# Swapping side chains in a minibinder for pseutarin-C

The target is the plastocyanin-like domain of the non-catalytic subunit of pseutarin-C, a venom prothrombin activator from Pseudonaja textilis.

Target sequence: SQKFFNREYVLMFSVFDESKNWYRKPSLQYTINGFANGTLPDVQACAYDHISWHLIGMSSSPEIFSVHFNGQTLEQNHYKVSTINLVGGASVTADMSVSRTGKWLISSLVAKHLQAGMYGYLNIK

Starting binder sequence: MSSPMSDRSLRRLARILSAFLTRMAKAGFSEEQIRRIKAQAEALAAKSGRRVRFREDGDRITIEILN

This is the structural model for those sequences.
Amino acid sequence: SQKFFNREYVLMFSVFDESKNWYRKPSLQYTINGFANGTLPDVQACAYDHISWHLIGMSSSPEIFSVHFNGQTLEQNHYKVSTINLVGGASVTADMSVSRTGKWLISSLVAKHLQAGMYGYLNIK
Amino acid sequence: MSSPMSDRSLRRLARILSAFLTRMAKAGFSEEQIRRIKAQAEALAAKSGRRVRFREDGDRITIEILN
């Protein structure tokens, strides 16, 4: 269905897992749009904006992402939701009506994802 | 039907996915592993009614969105 929004963002939550490559050191990297450790750029809004989020999971190995926007409520098909669960290759569009200014964490509720640096911030002015 | 991704957002996703696939190729992932990610990318584009083509130049893999 069509919804009004004045901002639209793509966030791809991803795992890059080289652990099976015996010629290289095992590595495991968790990112949003290829960025880690809070370096995700250009995710901004103004108070009272309406945002359409395209949330995508992508993984070179099996993974589940539990997407959460601190301080905010998402809406999917007219139902309010607190988290969006994604597997590799999945996509979900969710809406947000923004009201509070501040710098708000975007992360996964899976602790290892946050600890590994898979997070960013929504900056609301 | 859910709201499809705008052309602008789909092109941004294509850029992000291209970087992911290129990193896999450079890291020496198998053709089968890379093919699985390509299939996921195709499925994502298809949700917006779009097809994709993969261009390969050495280890660089670029996604082209088709009309």

All structures here are predicted, and each outcome is computed from the modelled interface rather than measured.

## The N-terminal loop and the target's strands

Trial 1 gives the starting binder, the initial reference, threonine in place of Met1, histidine in place of Met5, lysine in place of Ser6 and valine in place of Leu44. Met5 rests on target Val10 and His54, Ser6 hydrogen-bonds to target Glu8, and the other two make only glancing contact. The modelled interaction gets weaker. The binder shifts, His5 reaches target Gln2 and Phe5, and Lys6 makes no bond to target Glu8. Disturbing the loop may be responsible.

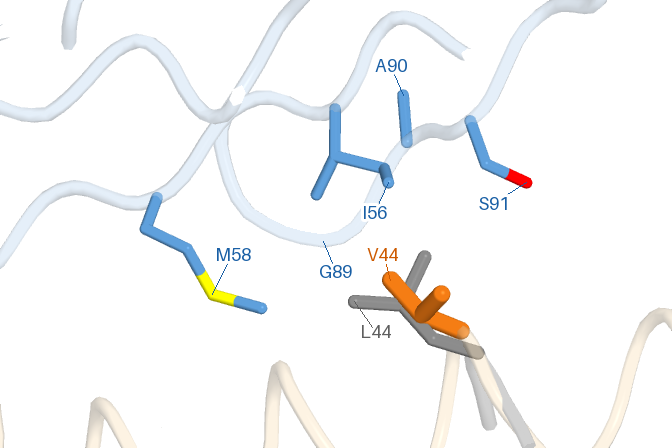
Valine in place of Leu44 near target Ile56, Gly89 and Ser91, with the old side chain gray, the new one orange and the target blue. Throughout, dashed lines are the polar contacts of just the one model drawn; the discussion ignores those that don't recur across predictions.

Trial 2 puts proline in place of Ser6, the partner of target Glu8. The prediction is essentially unchanged, so the reference stays. The binder shifts and Pro6 only brushes target Glu8 and His54, suggesting that the serine's hydrogen bonds are dispensable.

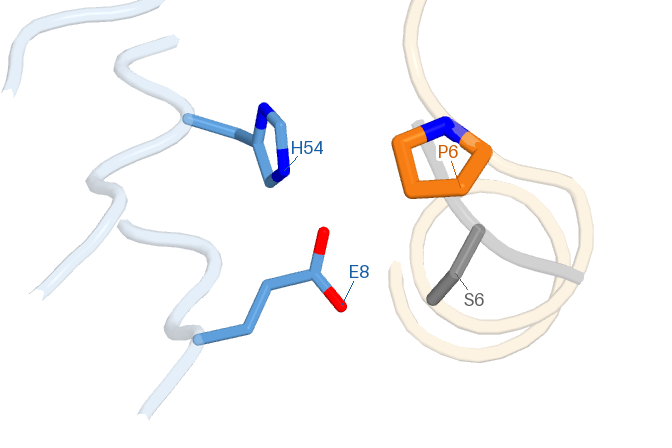
Proline in place of Ser6, with target Glu8 and His54.

## The helices and the patch around target Phe16

Trial 3 tries tyrosine in place of Phe20, leucine in place of Arg23 and leucine in place of Gln40. Phe20 covers target Met12, Ser14, Phe16 and Met58, while Arg23 hydrogen-bonds to target Gln29 and Gln40 to the backbone of target Gly89. The predicted effect is strongly negative. Tyr20 adds bonds to the target backbone, but neither leucine side chain can hydrogen-bond, and that loss may outweigh the gain.

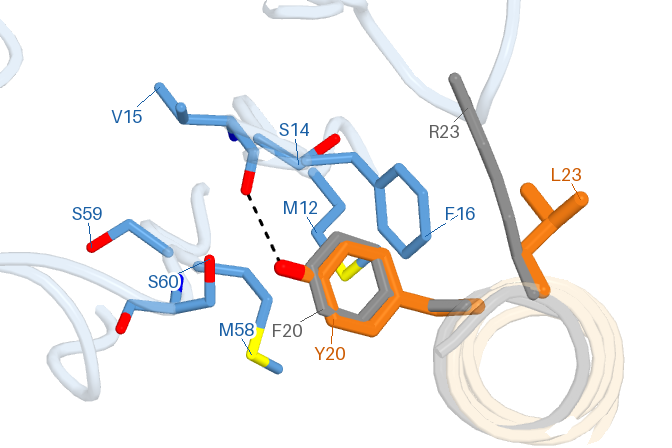
Tyrosine in place of Phe20 and leucine in place of Arg23, with target Val15, Phe16 and Ser60.

Trial 4 has lysine in place of Met1, glutamate in place of Ile16, phenylalanine in place of Leu17 and asparagine in place of Phe20. Met1 grazes the target, and the three helix residues surround target Met12. The design comes out behind in the prediction. Asn20 bonds to target Ser14 but leaves target Met12, which Glu16 and Phe17 still touch. Holding a charge against that nonpolar side chain is probably costly.

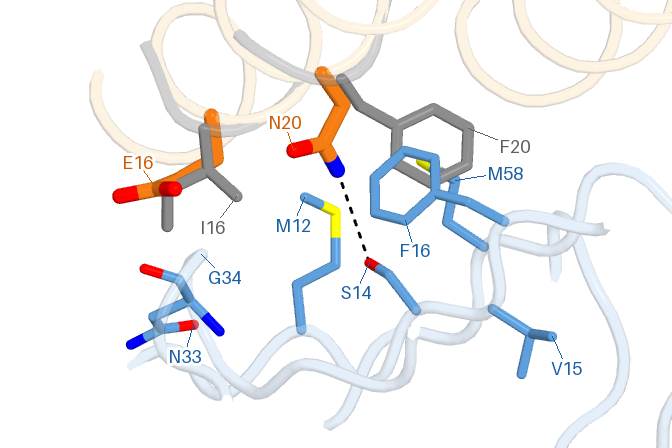
Asparagine in place of Phe20 and glutamate in place of Ile16, with target Met12, Ser14 and Asn33.

Trial 5 introduces leucine in place of Ser3, methionine in place of Arg23, methionine in place of Phe29 and histidine in place of Gln40. Ser3 makes little contact, Arg23 and Phe29 lean on target Phe16, and Gln40 bonds to target Gly89. The modelled interaction gets much weaker. The binder cannot be placed reliably, so contacts offer no explanation.

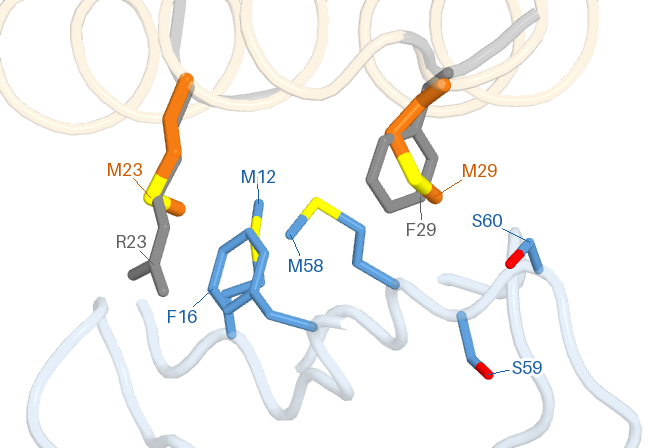
Methionine in place of both Phe29 and Arg23 near target Phe16 and Met58, with the old binder laid onto the new pose.

Trial 6 uses leucine in place of Met5, isoleucine in place of Leu44 and alanine in place of Val52. Met5 touches target Val10 and His54, Leu44 skims the surface around target Ile56, and Val52 has no lasting contact. The predicted effect is negative. The binder shifts, Leu5 keeps only target His54, and Leu17 leaves target Met58. Even conservative swaps can apparently unsettle the fit.

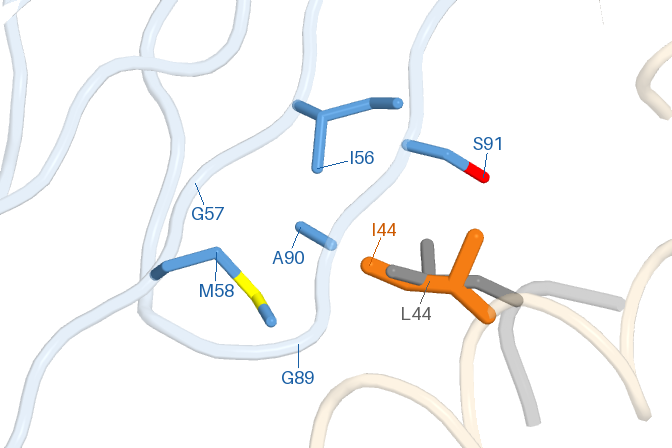
Isoleucine in place of Leu44, with target Ile56 and Gly89.

Trial 7 changes the first helix, with glutamine in place of Phe20, lysine in place of Arg23 and serine in place of Ala27. All three old residues touch target Phe16. This design comes out ahead in the prediction and becomes the reference. Gln20 stays on target Phe16, Lys23 moves to target Leu28, and Ser27 grazes target Arg24. Elsewhere, binder Leu13 gains target Met12 and binder Gln33 bonds to the backbone of target Asp17. The swapped residues themselves touch less, so the benefit may lie in how the helices settle.

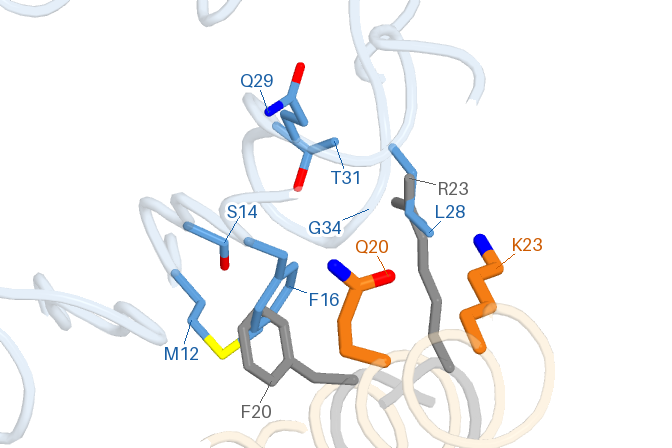
Glutamine in place of Phe20 and lysine in place of Arg23, with target Phe16, Leu28 and Gln29.

Trial 8 tests arginine in place of Pro4, lysine in place of Ser9, glutamine in place of Ser27 and asparagine in place of Gln40. Pro4 and Ser27 are peripheral, Ser9 bonds to target Glu8, and Gln40 now bonds to the backbone of target Ser59 and Gly89. The design falls far behind in the prediction, with no dependable placement. Asparagine may be too short to bridge those backbone groups, though any of the swaps could contribute.

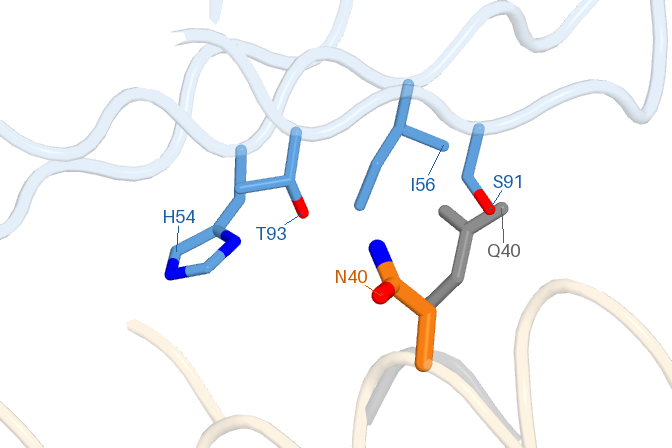
Asparagine in place of Gln40 near target His54, Ile56 and Ser91, with the old binder overlaid on the new pose.

Trial 9 puts glutamate in place of Met5, asparagine in place of Ile16 and leucine in place of Met24. Met5 touches target His54, Ile16 meets target Met12 and Asn33, and Met24 lies on target Phe16. The predicted effect is strongly negative, and the binder's position becomes uncertain. Turning nonpolar contact residues polar is a plausible cause.

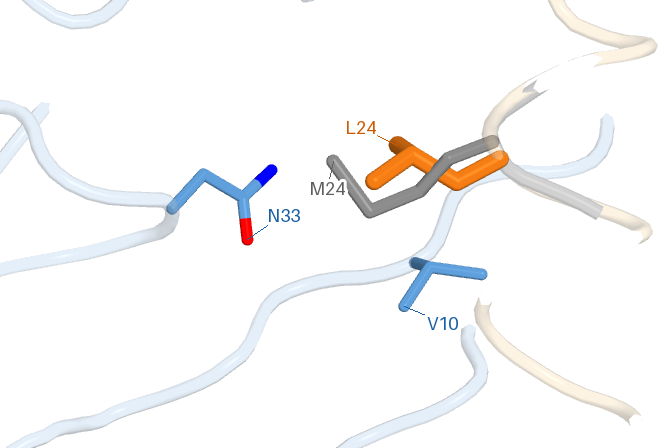
Leucine in place of Met24 near target Val10 and Asn33, with the old binder laid onto the new pose.

## The connecting loop and its flanking helices

Trial 10 places tryptophan in place of Phe29, which lies against target Phe16, Asp17 and Glu18. The modelled interaction gets weaker. Trp29 adds a hydrogen bond to target Glu18, but binder Leu44 loses target Gly89 and Ala90. The larger ring may gain locally at the expense of the second helix.

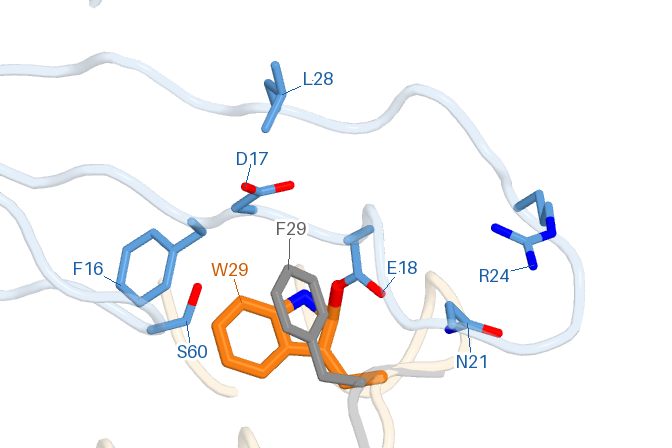
Tryptophan in place of Phe29, with target Phe16, Glu18 and Ser60.

Trial 11 combines glutamine in place of Met5, valine in place of Leu17, threonine in place of Arg36 and leucine in place of Gln40. Met5 meets target His54, Leu17 covers target Met12 and Met58, and Arg36 and Gln40 bond to the target backbone. The prediction puts this design far behind and gives it no trustworthy position. Losing the second helix's long polar side chains may be part of the reason.

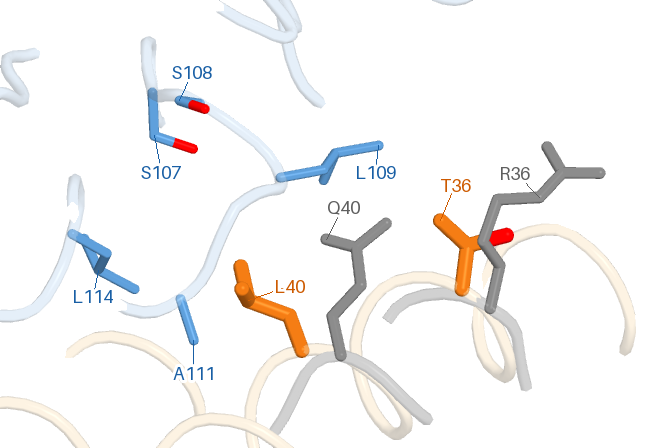
Leucine in place of Gln40 and threonine in place of Arg36 near target Ser107 and Leu109, with the old binder overlaid on the new pose.

Trial 12 has leucine in place of Met5, proline in place of Ser6, leucine in place of Gln20 and valine in place of Phe29. The first two old residues contact target His54 and Glu8 respectively, and the others share target Phe16. The modelled interaction gets far weaker. No reliable arrangement emerges, so the loss cannot be traced to one swap.

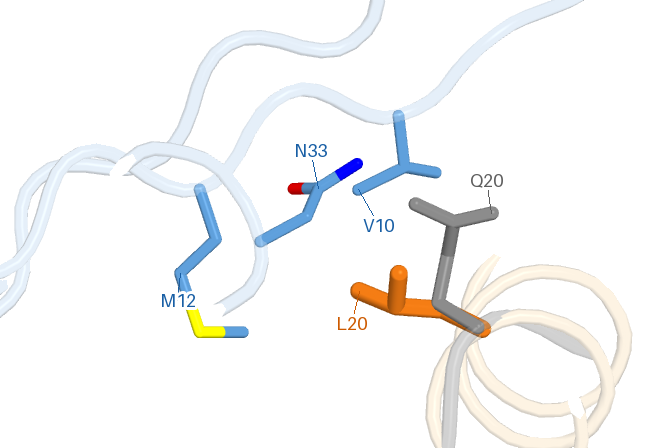
Leucine in place of Gln20 near target Val10, Met12 and Asn33, with the old binder laid onto the new pose.

Trial 13 alters the second helix, with phenylalanine in place of Ile37, lysine in place of Ala46 and arginine in place of Lys47. Ile37 touches target Phe16 and Met58 through Ser60, Ala46 has no lasting contact, and Lys47 bonds to target Ser91. The predicted effect is neutral, and the reference stays. Phe37 keeps target Phe16 and Met58, while Arg47 bonds to the backbone of target Gly89, apparently an even trade.

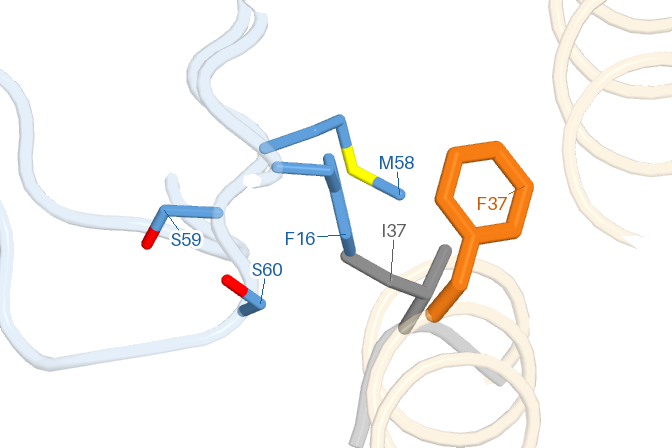
Phenylalanine in place of Ile37, with target Phe16, Met58, Ser59 and Ser60.

Trial 14 tries histidine in place of Ile16, tyrosine in place of Gln33, isoleucine in place of Leu44 and threonine in place of Lys47. Their old contacts include target Met12, Asp17, Ala90 and Ser91, respectively. The design comes out far behind in the prediction. Tyr33 turns to target Lys20, Thr47 touches target Ser91 without bonding, and binder Leu13 and Leu17 lose nonpolar contacts. A loosened first helix is one likely cause.

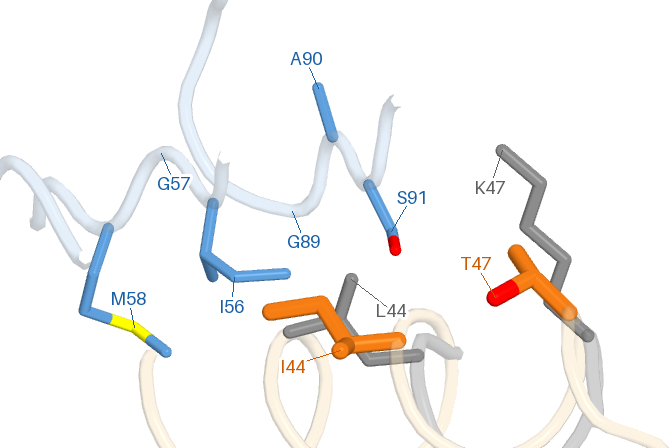
Isoleucine in place of Leu44 and threonine in place of Lys47, with target Ile56, Gly89 and Ser91.

Trial 15 brings threonine in place of Met5, phenylalanine in place of Leu13 and asparagine in place of Arg36. Met5 touches target His54, Leu13 nestles among target Val10, Met12 and Ile56, and Arg36 bonds to target Ser60. The predicted effect is strongly negative. The ring may be too bulky for the leucine's site, but the placement is too uncertain to confirm this.

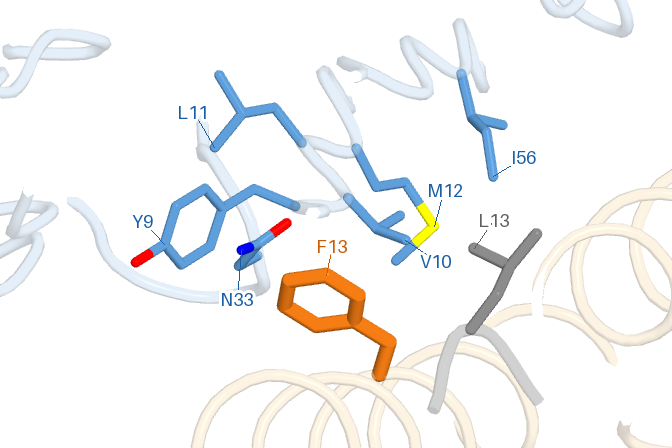
Phenylalanine in place of Leu13, with target Val10, Met12 and Ile56.

Trial 16 isolates valine in place of Phe29, the neighbor of target Phe16, Asp17 and Glu18. The modelled interaction holds about steady, leaving the reference as it is. Val29 hardly reaches the target, but binder Lys23 forms a salt bridge with target Glu18, which may compensate.

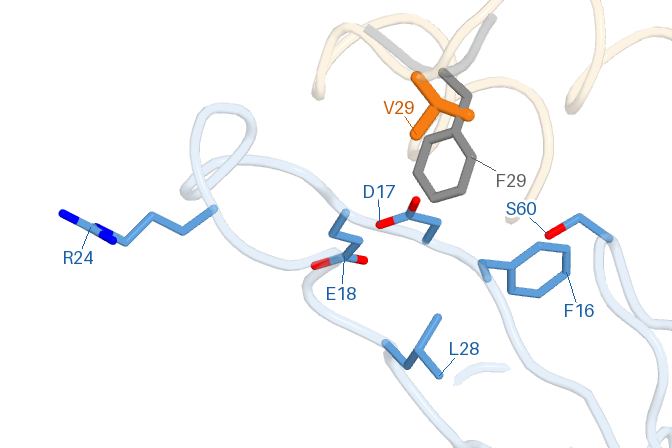
Valine in place of Phe29, with target Phe16, Asp17 and Glu18.

## The N-terminal segment and the helix faces

Trial 17 combines aspartate in place of Ser3, proline in place of Ser6, leucine in place of Gln20 and glutamate in place of Gln33. Ser3, Ser6 and Gln33 hydrogen-bond to target Thr93, Glu8 and Asp17 respectively, and Gln20 touches target Phe16. The modelled interaction gets stronger, and all four swaps enter the reference.

Asp3 pairs backbone to backbone with target Ser91, touches target Val92 and bonds to the backbone of target Thr93. Pro6 rests on target His54, and Leu20 spans target Met12, Phe16 and Gly34. Glu33 bonds to target Ser60, though near the like charge of target Glu18. Strand pairing and nonpolar coverage may both help. Pro6 and Leu20 also appear in trial 12, so the accompanying swaps evidently matter.

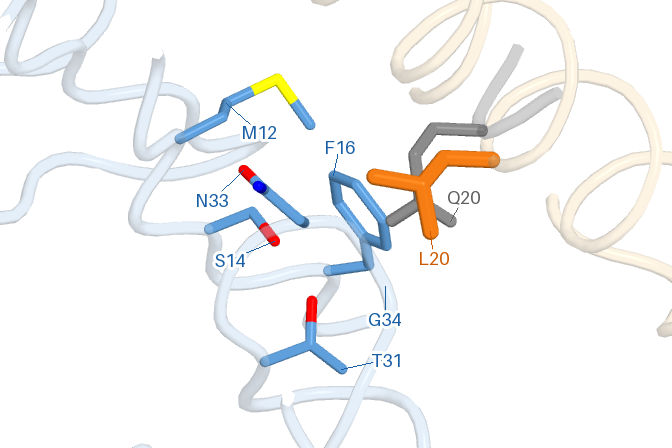
Leucine in place of Gln20, with target Met12, Phe16 and Gly34.

Trial 18 puts alanine in place of Ser9, which now touches and hydrogen-bonds to target His54. The predicted effect is slightly positive, and the swap is carried forward. Ala9 keeps the contact without the bond, while binder Met5 gains target Ser91 and binder Ile16 gains target Val10. Alanine's preference for helices may explain the small gain.

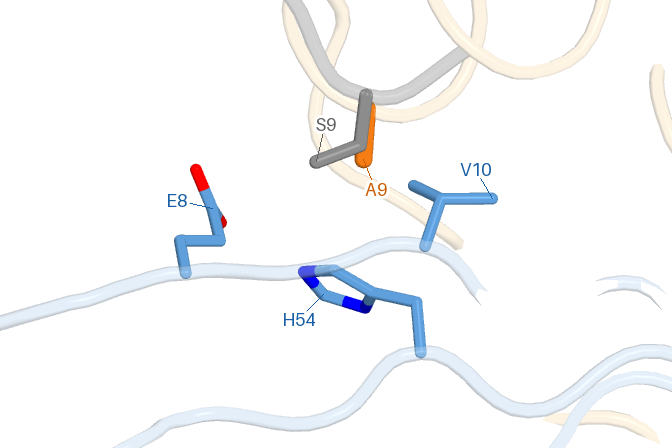
Alanine in place of Ser9, with target Glu8, Val10 and His54.

Trial 19 tests leucine in place of Asp3, which runs along target Ser91 to Thr93. The design comes out behind in the prediction. Leu3 has no lasting contact, and binder Ser2 and Met5 also let go of target Ser91. Leucine's side chain cannot hydrogen-bond as aspartate's or serine's can, which probably frees the loop from this strand.

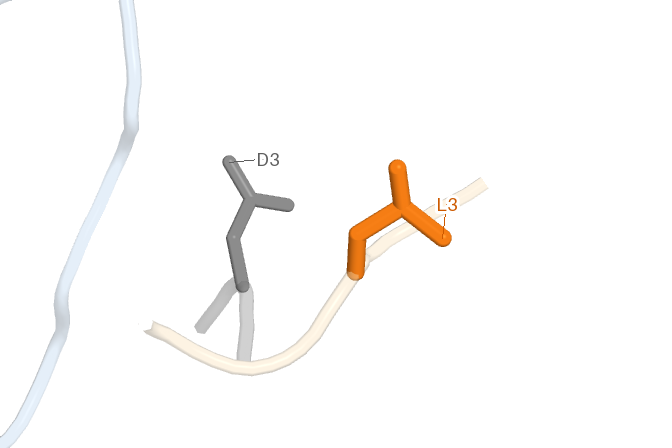
Leucine in place of Asp3, with the old binder laid onto the new pose and no target residue near enough to draw.

## The interface as a whole

The best design is that of trial 18, far ahead of the start in the prediction. It carries Asp3, Pro6, Ala9, Leu20, Lys23, Ser27 and Glu33.

Final binder sequence: MSDPMPDRALRRLARILSALLTKMAKSGFSEEEIRRIKAQAEALAAKSGRRVRFREDGDRITIEILN

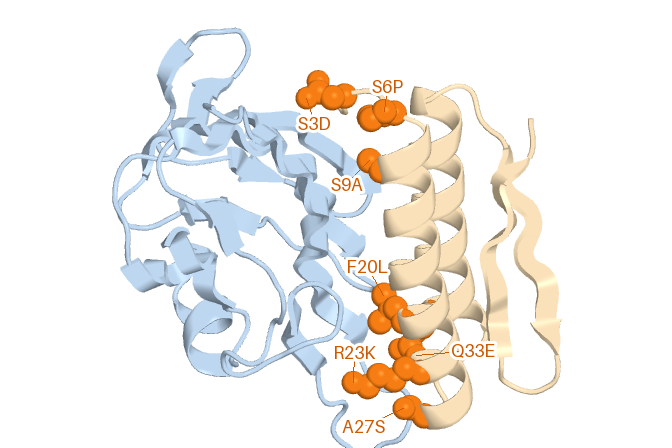
The final complex, with the target pale blue, the binder pale orange and side chains that differ from the start as orange spheres.

The predictions favor a nonpolar face on the first helix, with binder Leu13, Ile16, Leu17, Leu20 and Met24 covering target Val10, Met12, Phe16, Ile56 and Met58. Position 20 need not be aromatic, since both glutamine and leucine appear in improved designs. On the second helix, the favored design keeps Ile37 and Leu44 for packing, and the long polar Arg36 and Gln40 for bonds to the target backbone.

Near the binder's N-terminus, the predictions favor aspartate at position 3, beside target Ser91 to Thr93. Binder Met5, Pro6 and a small Ala9 gather around target His54, and binder Arg8 forms a salt bridge with target Glu8.

Single swaps argue against leucine at binder position 3 and tryptophan at 29, although valine at 29 is tolerated. Every design that replaces binder Met5, Leu13, Ile16, Leu17, Met24, Arg36, Gln40 or Leu44 also falls behind in the prediction. Those swaps always come with others, so the predictions favor leaving these residues alone without showing that each is essential.